# Reshaping a minibinder against a Lin0512 family protein

The target, a Lin0512 family protein: MTVIFIELGMGVDLHGQDATVAAKRACRDAIQENSMPGLRSILPGNTLDNMKVRVKLGVPVPAEQVDIEEVKKSFPYGQVEVEIVPGGLICSSGVVLPDKGDKNDEVIIVNAAVEVGY

The starting binder, 64 residues long: MFRVTIYDRRGRVLFSAEAPSRDEAIDVLLRAAAELAVRRLYSRVRIEDLDNGREFPVHARYRN

Here is the predicted structure of the unmutated complex.
């Protein structure tokens, strides 16, 4: 893979202890639409077909709690690969809202490094 | 050999580490950056290839 640039993002799941939600938000934060202007013109063949996206997620809970296929849906184009490594953060909100799905007061924070290239 | 460096809004180094590969540099970054990002302490991240002097463009996106 030839890396053109790296995008950093962070995602938070305040309630429900859902690492997949936090991961999706981290990916969306990293790849906001304005990061893609002109990308097609610098790719081989002026097309997104050959674009590779390698996502590394720092996750503070066991990796199996993250639905990788659901996370890949955050990327509208490209050949997407997702890897999960130790990272992110768990902190306490001090608030438990069972109506929002909370099992405890933990806030799950995932950070992402998105390598874009070909 | 790669170097990852995290800077605050004033350009001071908050964190720096060396790693033998880009993948390992990113691993170290993901472990170091989460609390700094939550607390909004850093403004810039730099990843350098020390063997050839290449610096990768790294974008920290607007979050607010």
């Amino acid at each position: 893979m030839t890396v053109i640039f790296i995008e950093l993002g962070m995602g938070v799941d305040l309630h429900g202890q859902d690492a997949t939600v936090a991961a999706k938000r981290a990916c969306r934060d990293a790849i906001q639409e304005n990061s893609m202007p002109g990308l097609r013109s610098i790719l081989p063949g002026n097309t997104l077909d050959n674009m590779k996206v390698r996502v590394k997620l720092g996750v503070p809970v066991p990796a199996e709690q993250v639905d990788i296929e659901e996370v890949k849906k955050s990327f509208p184009y490209g050949q997407v690969e997702v890897e999960i490594v130790p990272g992110g953060l768990i902190c306490s909100s001090g608030v438990v809202l069972p109506d929002k799905g909370d099992k405890n007061d933990e806030v799950i924070i995932v950070n992402a490094a998105v390598e874009v290239g070909y | 050999m790669f170097r990852v460096t995290i800077y605050d809004r004033r350009g001071r180094v908050l964190f720096s580490a060396e790693a033998p590969s880009r993948d390992e540099a990113i691993d170290v970054l993901l472990r170091a950056a989460a609390e700094l990002a939550v607390r909004r302490l850093y403004s810039r991240v730099r990843i350098e290839d020390l063997d050839n002097g290449r610096e990768f463009p790294v974008h920290a996106r607007y979050r607010n």

The site lay mostly across the target's strands. The binder's first helix placed Ile26, Leu29 and Leu30 against them, while its Arg22, Asp23 and Asp27 formed salt bridges with target Glu115, Arg54 and Lys56. A binder loop ran alongside, with Pro57 and His59 pairing backbone to backbone with the target strand carrying Ile6 and Leu8.

All structures and binding effects here were computed, and only experiments could confirm them. Each variant was made by swapping binder residues in the incumbent, the best design so far.

## Arginine 22 to glutamine, histidine 59 to lysine

Computationally, the binder carrying these swaps bound less well than the starting design. Gln22 reduced the salt bridge with target Glu115 to a hydrogen bond. Lys59 kept the backbone pairing but traded a hydrogen bond to target Glu7 for one to the backbone of target Asn34. Either change could have been responsible.

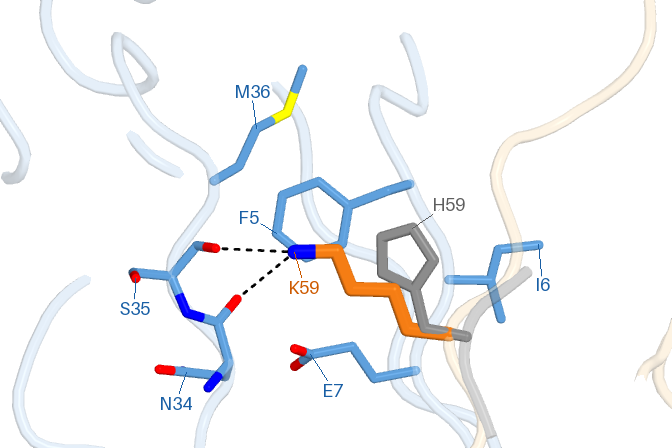
Histidine 59 to lysine near target Phe5, Glu7 and Asn34, with the old side chain gray, the new one orange and target residues blue. These views use one predicted model apiece and draw its polar contacts as dashes; the discussion ignores those that don't recur across predictions.

## Alanine 34 to threonine, glutamate 35 to tyrosine

Adding this pair was predicted to weaken binding. Thr34 stayed against target Gly88, reached Leu89 and hydrogen-bonded to Asn111. Tyr35, however, found no lasting partner where glutamate had rested on target Leu89, a loss that may have outweighed those gains.

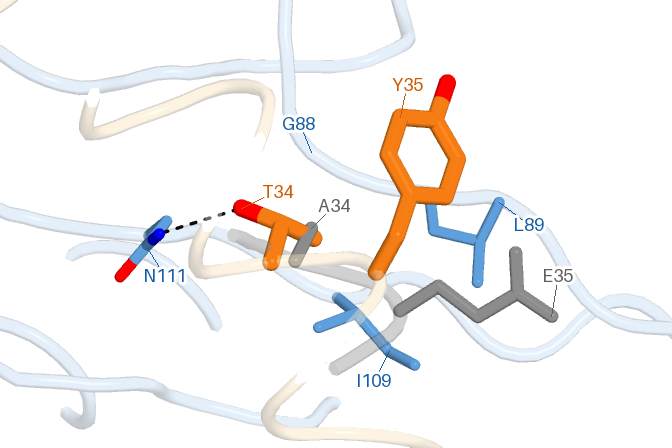
Alanine 34 to threonine and glutamate 35 to tyrosine, near target Gly88, Leu89 and Asn111.

## Leucine 30 to serine, histidine 59 to arginine, arginine 61 to asparagine

The predicted effect of these swaps was weaker binding. Leu30 had covered target Lys56, Gly58, Asn111 and Ala112, whereas serine offered only hydrogen bonds to the last two. Arg59 gained a salt bridge to target Glu7, and Asn61 a backbone bond to target Leu8. I suspect these polar gains could not repay the lost hydrophobic packing.

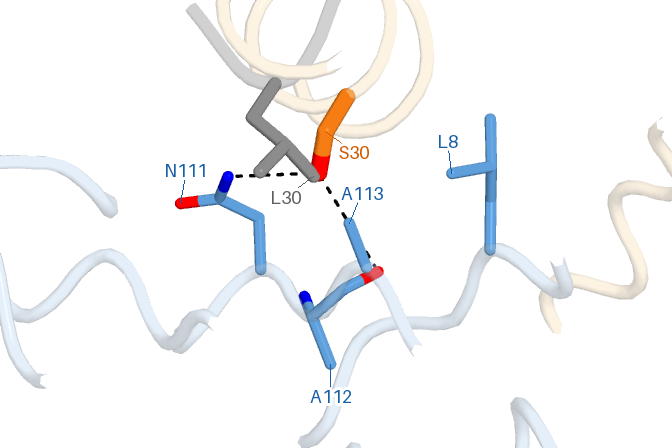
Leucine 30 to serine near target Asn111, Ala112 and Ala113, with the old binder laid onto the new pose.

## Leucine 30 to threonine, valine 58 to leucine

Next to the incumbent, this variant was predicted to bind far worse. It could not be placed reliably, so there were no new contacts to read. Threonine may have underfilled the space left by Leu30, or Leu58 may have crowded target Leu8, where valine had sat.

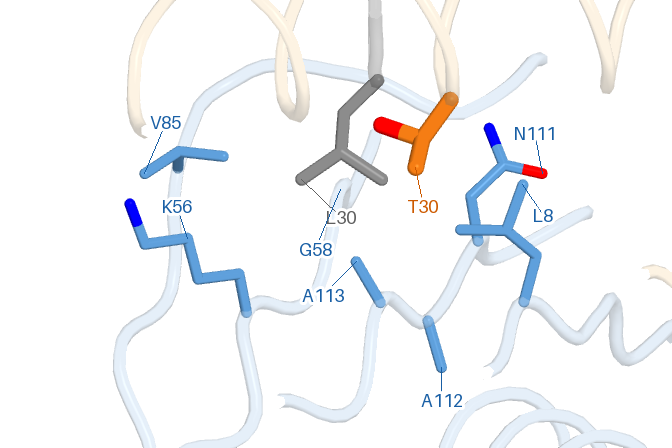
Leucine 30 to threonine among target Lys56, Gly58, Asn111 and Ala112.

## Alanine 33 to leucine, phenylalanine 56 to isoleucine

Under these swaps, the modelled interface became stronger. Leu33, like the alanine before it, only grazed the target. In the loop, Ile56 lay against target Ile6, whereas phenylalanine had touched Val3. Binder Ile26 also reached target Ile6, and binder Arg22 settled on target Val3. A snugger aliphatic cluster is a plausible explanation, though neither swap was tested alone. This variant became the incumbent.

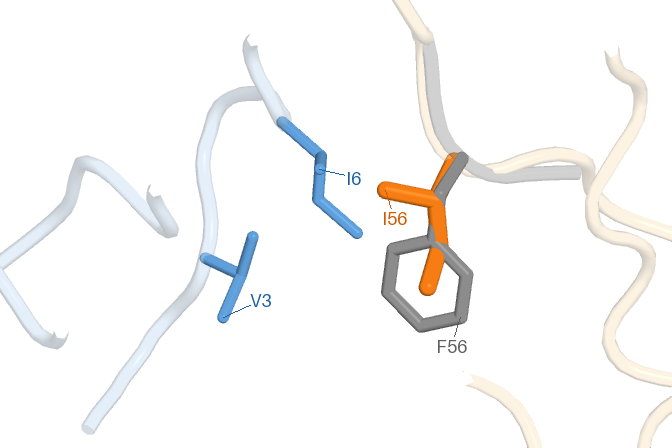
Phenylalanine 56 to isoleucine beside target Val3 and Ile6.

## Leucine 30 to tyrosine, valine 38 to glutamate

In the computation, this binder compared very unfavorably with the incumbent, and no convincing complex emerged. Tyrosine was perhaps too large for leucine's place by target Lys56 and Ala113, while glutamate put a charge where Val38 had met the hydrophobic target residues Leu89 and Ile109.

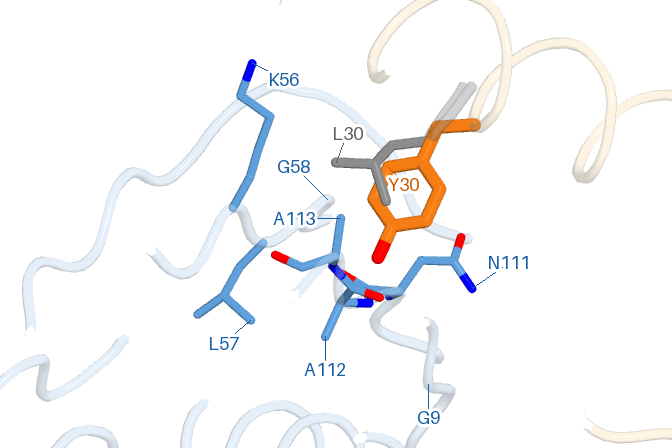
Leucine 30 to tyrosine among target Lys56, Asn111 and Ala113.

## Alanine 37 to leucine, proline 57 to isoleucine

These swaps were expected to loosen binding. Leu37 rested on target Met10, which alanine had only brushed, and Ile57 preserved proline's contacts with target Phe5 and Ile6. Binder Val38 lost touch with target Ile109, but otherwise the contacts did little to explain the result.

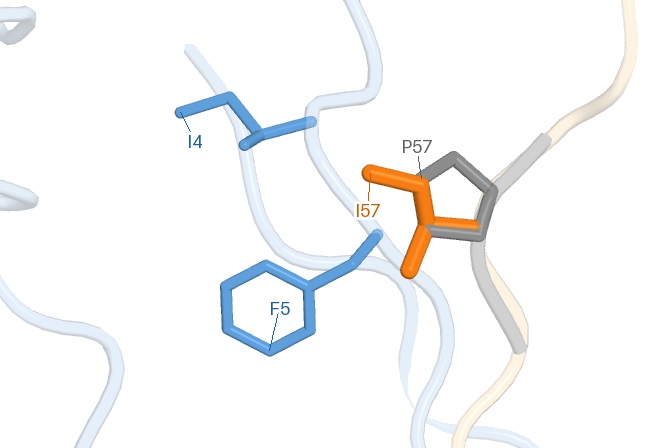
Proline 57 to isoleucine beside target Ile4 and Phe5.

## Arginine 22 to tyrosine, alanine 37 to tyrosine

The predicted effect of the two tyrosines was much weaker binding, with no trustworthy placement of the binder. Arg22 had lain against target Val3 and paired with Glu115, while Ala37 had sat near target Met10. A rigid ring may have been hard to accommodate at either spot.

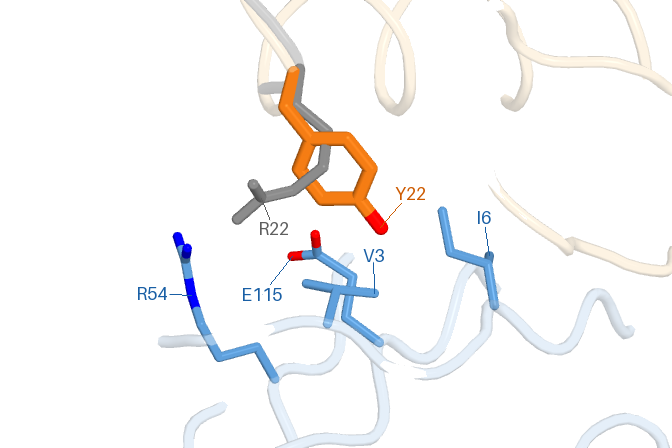
Arginine 22 to tyrosine near target Val3, Arg54 and Glu115, with the variant laid onto the earlier design's pose.

## Alanine 34 to glutamine, proline 57 to tyrosine

Beside the incumbent, this variant bound worse in the model. Gln34 added a hydrogen bond to the backbone of target Gly88, and Tyr57 kept proline's contacts. Binder His59, though, came off target Phe5, so the extra bulk may have disturbed the loop.

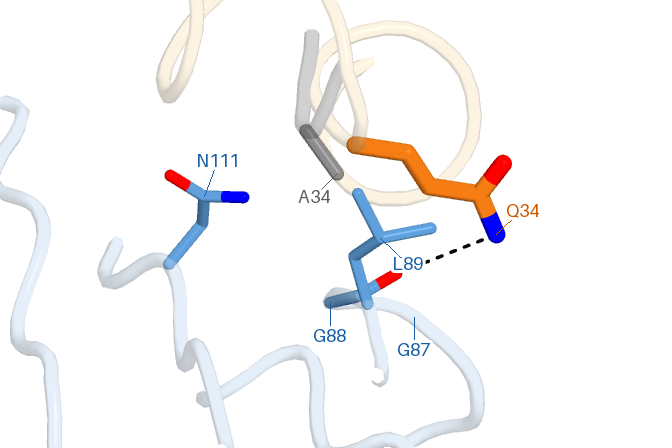
Alanine 34 to glutamine near target Gly87, Gly88 and Leu89.

## Arginine 22 to lysine, arginine 61 to lysine

With both lysines, the computed interface became neither clearly stronger nor weaker, and the incumbent stayed. Lys22 retained the salt bridge to target Glu115. Lys61 retained arginine's bridge to target Asp29 and added another to Glu33. Surface ion pairs compete with water, which may be why no net benefit appeared.

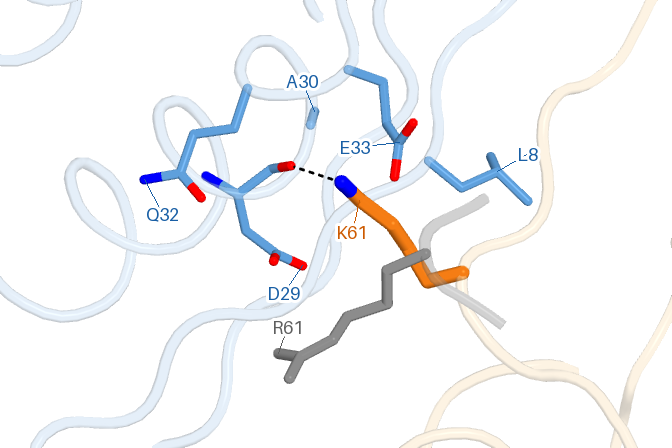
Arginine 61 to lysine near target Leu8, Asp29 and Glu33.

## Arginine 22 to leucine, leucine 30 to isoleucine, valine 38 to arginine

Computationally, this binder bound comparably to the incumbent, and it was not kept. Leu22 held on to target Val3 without a salt bridge, suggesting that the charge was dispensable here. Ile30 still met target Lys56 and Ala113 and reached Val85, while Arg38 kept valine's contacts with target Leu89 and Ile109 and added Cys91. Preserved packing may have been enough, although gains could have masked losses.

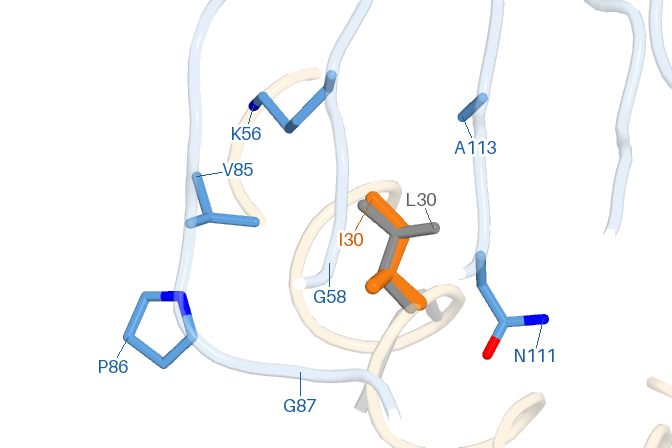
Leucine 30 to isoleucine among target Lys56, Val85 and Ala113.

## Arginine 22 to tyrosine, valine 45 to methionine

Adding these swaps was predicted to weaken binding greatly, and the binder's position was left uncertain. Tyr22 had now accompanied two such results, which cast suspicion on a ring beside target Val3 and Glu115. Methionine could also have been too long for valine's place against target Leu8.

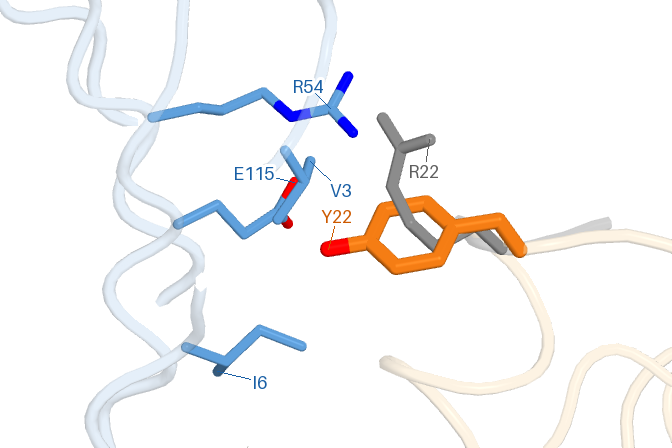
Arginine 22 to tyrosine near target Val3, Ile6, Arg54 and Glu115.

## Arginine 31 to aspartate, isoleucine 56 to valine

The computed result of this pair was far weaker binding. The shorter Val56 scarcely reached target Ile6, and Asp31 lost arginine's glancing contact with target Pro86. Binder Asp23 also lost its salt bridge to target Lys56, and binder Ile26 came away from target Lys56 and Glu115. Either swap might have unsettled the first helix.

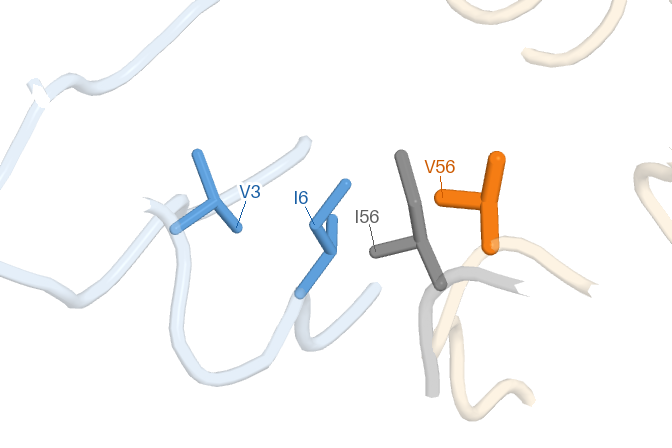
Isoleucine 56 to valine beside target Val3 and Ile6.

## Alanine 34 to serine, alanine 60 to asparagine

Compared with the incumbent, this variant was predicted to bind better, and both swaps were carried forward. Ser34 stayed against target Gly88 and hydrogen-bonded to its backbone, while Asn60 touched target Leu8 as alanine had. Glutamine at 34 had also bonded to that backbone in a poorer variant, so if serine helped, its small size probably mattered too.

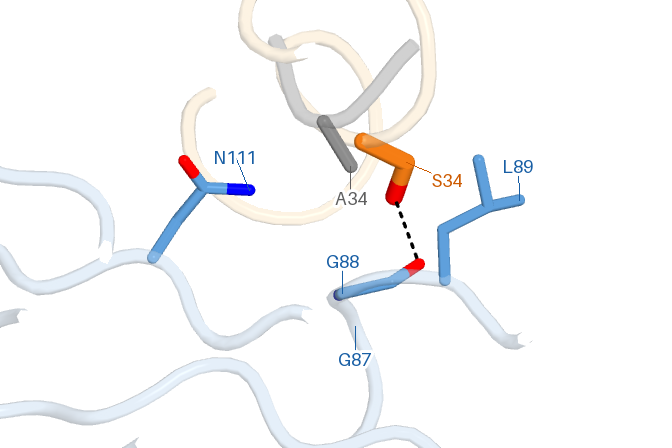
Alanine 34 to serine near target Gly87, Gly88 and Leu89.

## Alanine 37 to serine, histidine 59 to arginine, arginine 63 to glycine

Under these swaps, the predicted interface grew stronger, giving a new incumbent. Arg59 kept the backbone pairing, turned the hydrogen bond with target Glu7 into a salt bridge and reached the backbone of target Asn34. Ser37 let go of target Met10, while binder Arg39 took up that contact and bonded to target Asn111. Position 63 had no stable partner before or after. Arg59 is a tempting explanation, but it had also appeared in the poorer Ser30 variant and was never isolated.

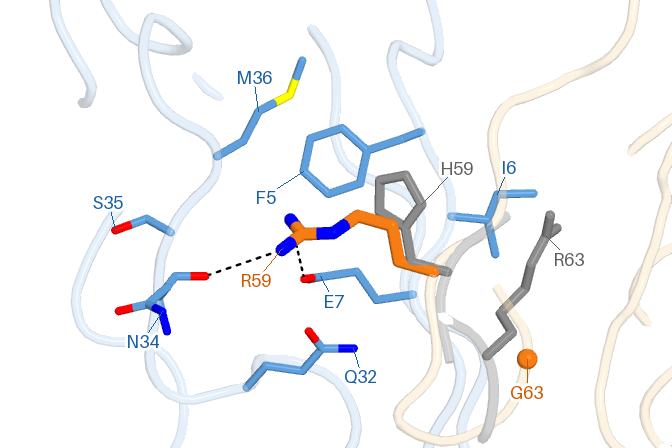
Histidine 59 to arginine and arginine 63 to glycine, with target Phe5, Glu7, Gln32 and Asn34.

## Leucine 30 to phenylalanine, arginine 31 to histidine

As computed, the binder carrying this pair bound far less well than the incumbent. Phe30 touched more of the target than leucine had, adding Leu57, Gly58, Val85 and Ala112, while His31 lost the faint contact with target Pro86. Binder Ile26, Ser34 and Arg39 lost their respective contacts with target Ile6, Gly87 and Asn111, as though the ring had wedged the surfaces apart.

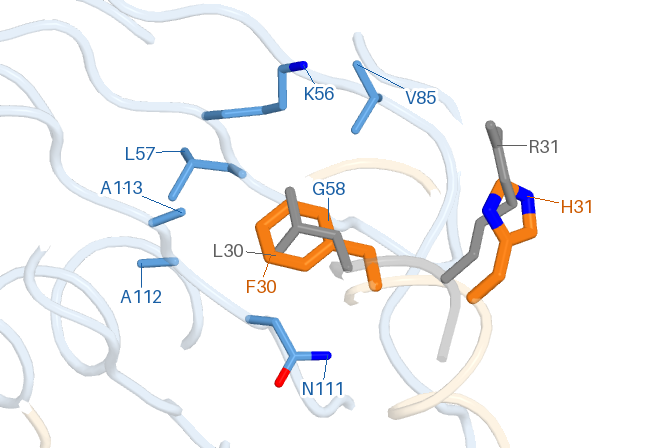
Leucine 30 to phenylalanine and arginine 31 to histidine, near target Lys56, Val85 and Asn111.

## Isoleucine 26 to glutamine, arginine 39 to valine, arginine 61 to glutamate

Together these swaps were expected to make binding much weaker, and they yielded no dependable bound structure. Glutamine brought polarity where Ile26 had met target Ile6, valine could not supply Arg39's hydrogen bond to target Asn111, and glutamate reversed the charge that had paired with target Asp29. Any of these could have hurt.

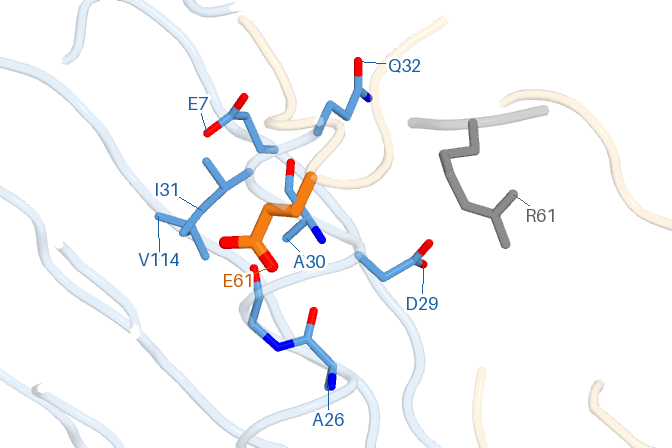
Arginine 61 to glutamate near target Asp29 and Gln32, with the variant laid onto the earlier design's pose.

## The final design and what the target wants

The best design combined Leu33, Ser34, Ser37, Ile56, Arg59, Asn60 and Gly63. It was predicted to bind far better than the start, with a confidently modelled interface.

Its sequence: MFRVTIYDRRGRVLFSAEAPSRDEAIDVLLRALSELSVRRLYSRVRIEDLDNGREIPVRNRYGN

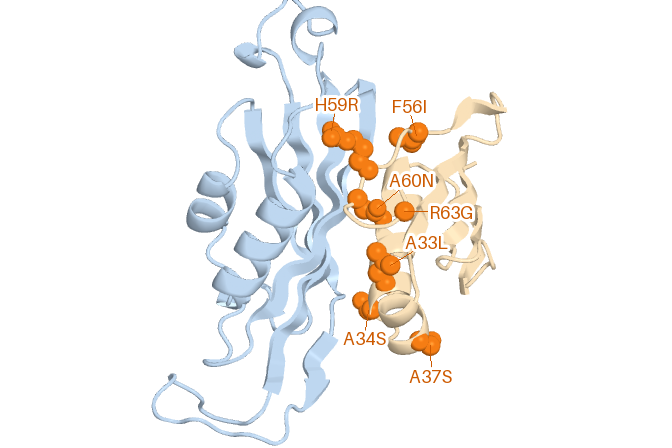
The whole final complex, with the target pale blue, the binder pale orange and side chains that differ from the start as orange spheres.

Because swaps always came in groups, preferences at single positions remain inferences. The predictions favor an aliphatic core, with binder Ile26 and Ile56 on target Ile6, and binder Leu29, Val45 and Val58 on target Leu8. At binder position 30, facing target Lys56 and Ala113, they favor leucine or perhaps isoleucine. Binder residues 57 and 59 secure the flank by pairing with the target's backbone.

Around that core, they favor complementary charges: binder Asp23 and Asp27 at target Lys56, binder Arg59 at target Glu7, and arginine or lysine at 61 facing target Asp29. A small hydrogen-bond donor at 34 appears to suit target Gly88, and a long arginine at 39 spans target Met10, Leu89 and Asn111. Binder position 22 seems to accept arginine, lysine or leucine.

The predictions argue against aromatic or small polar residues at binder position 30, tyrosine at 22, shortening Ile56 and, more tentatively, replacing Pro57 with something bulkier or making 61 acidic.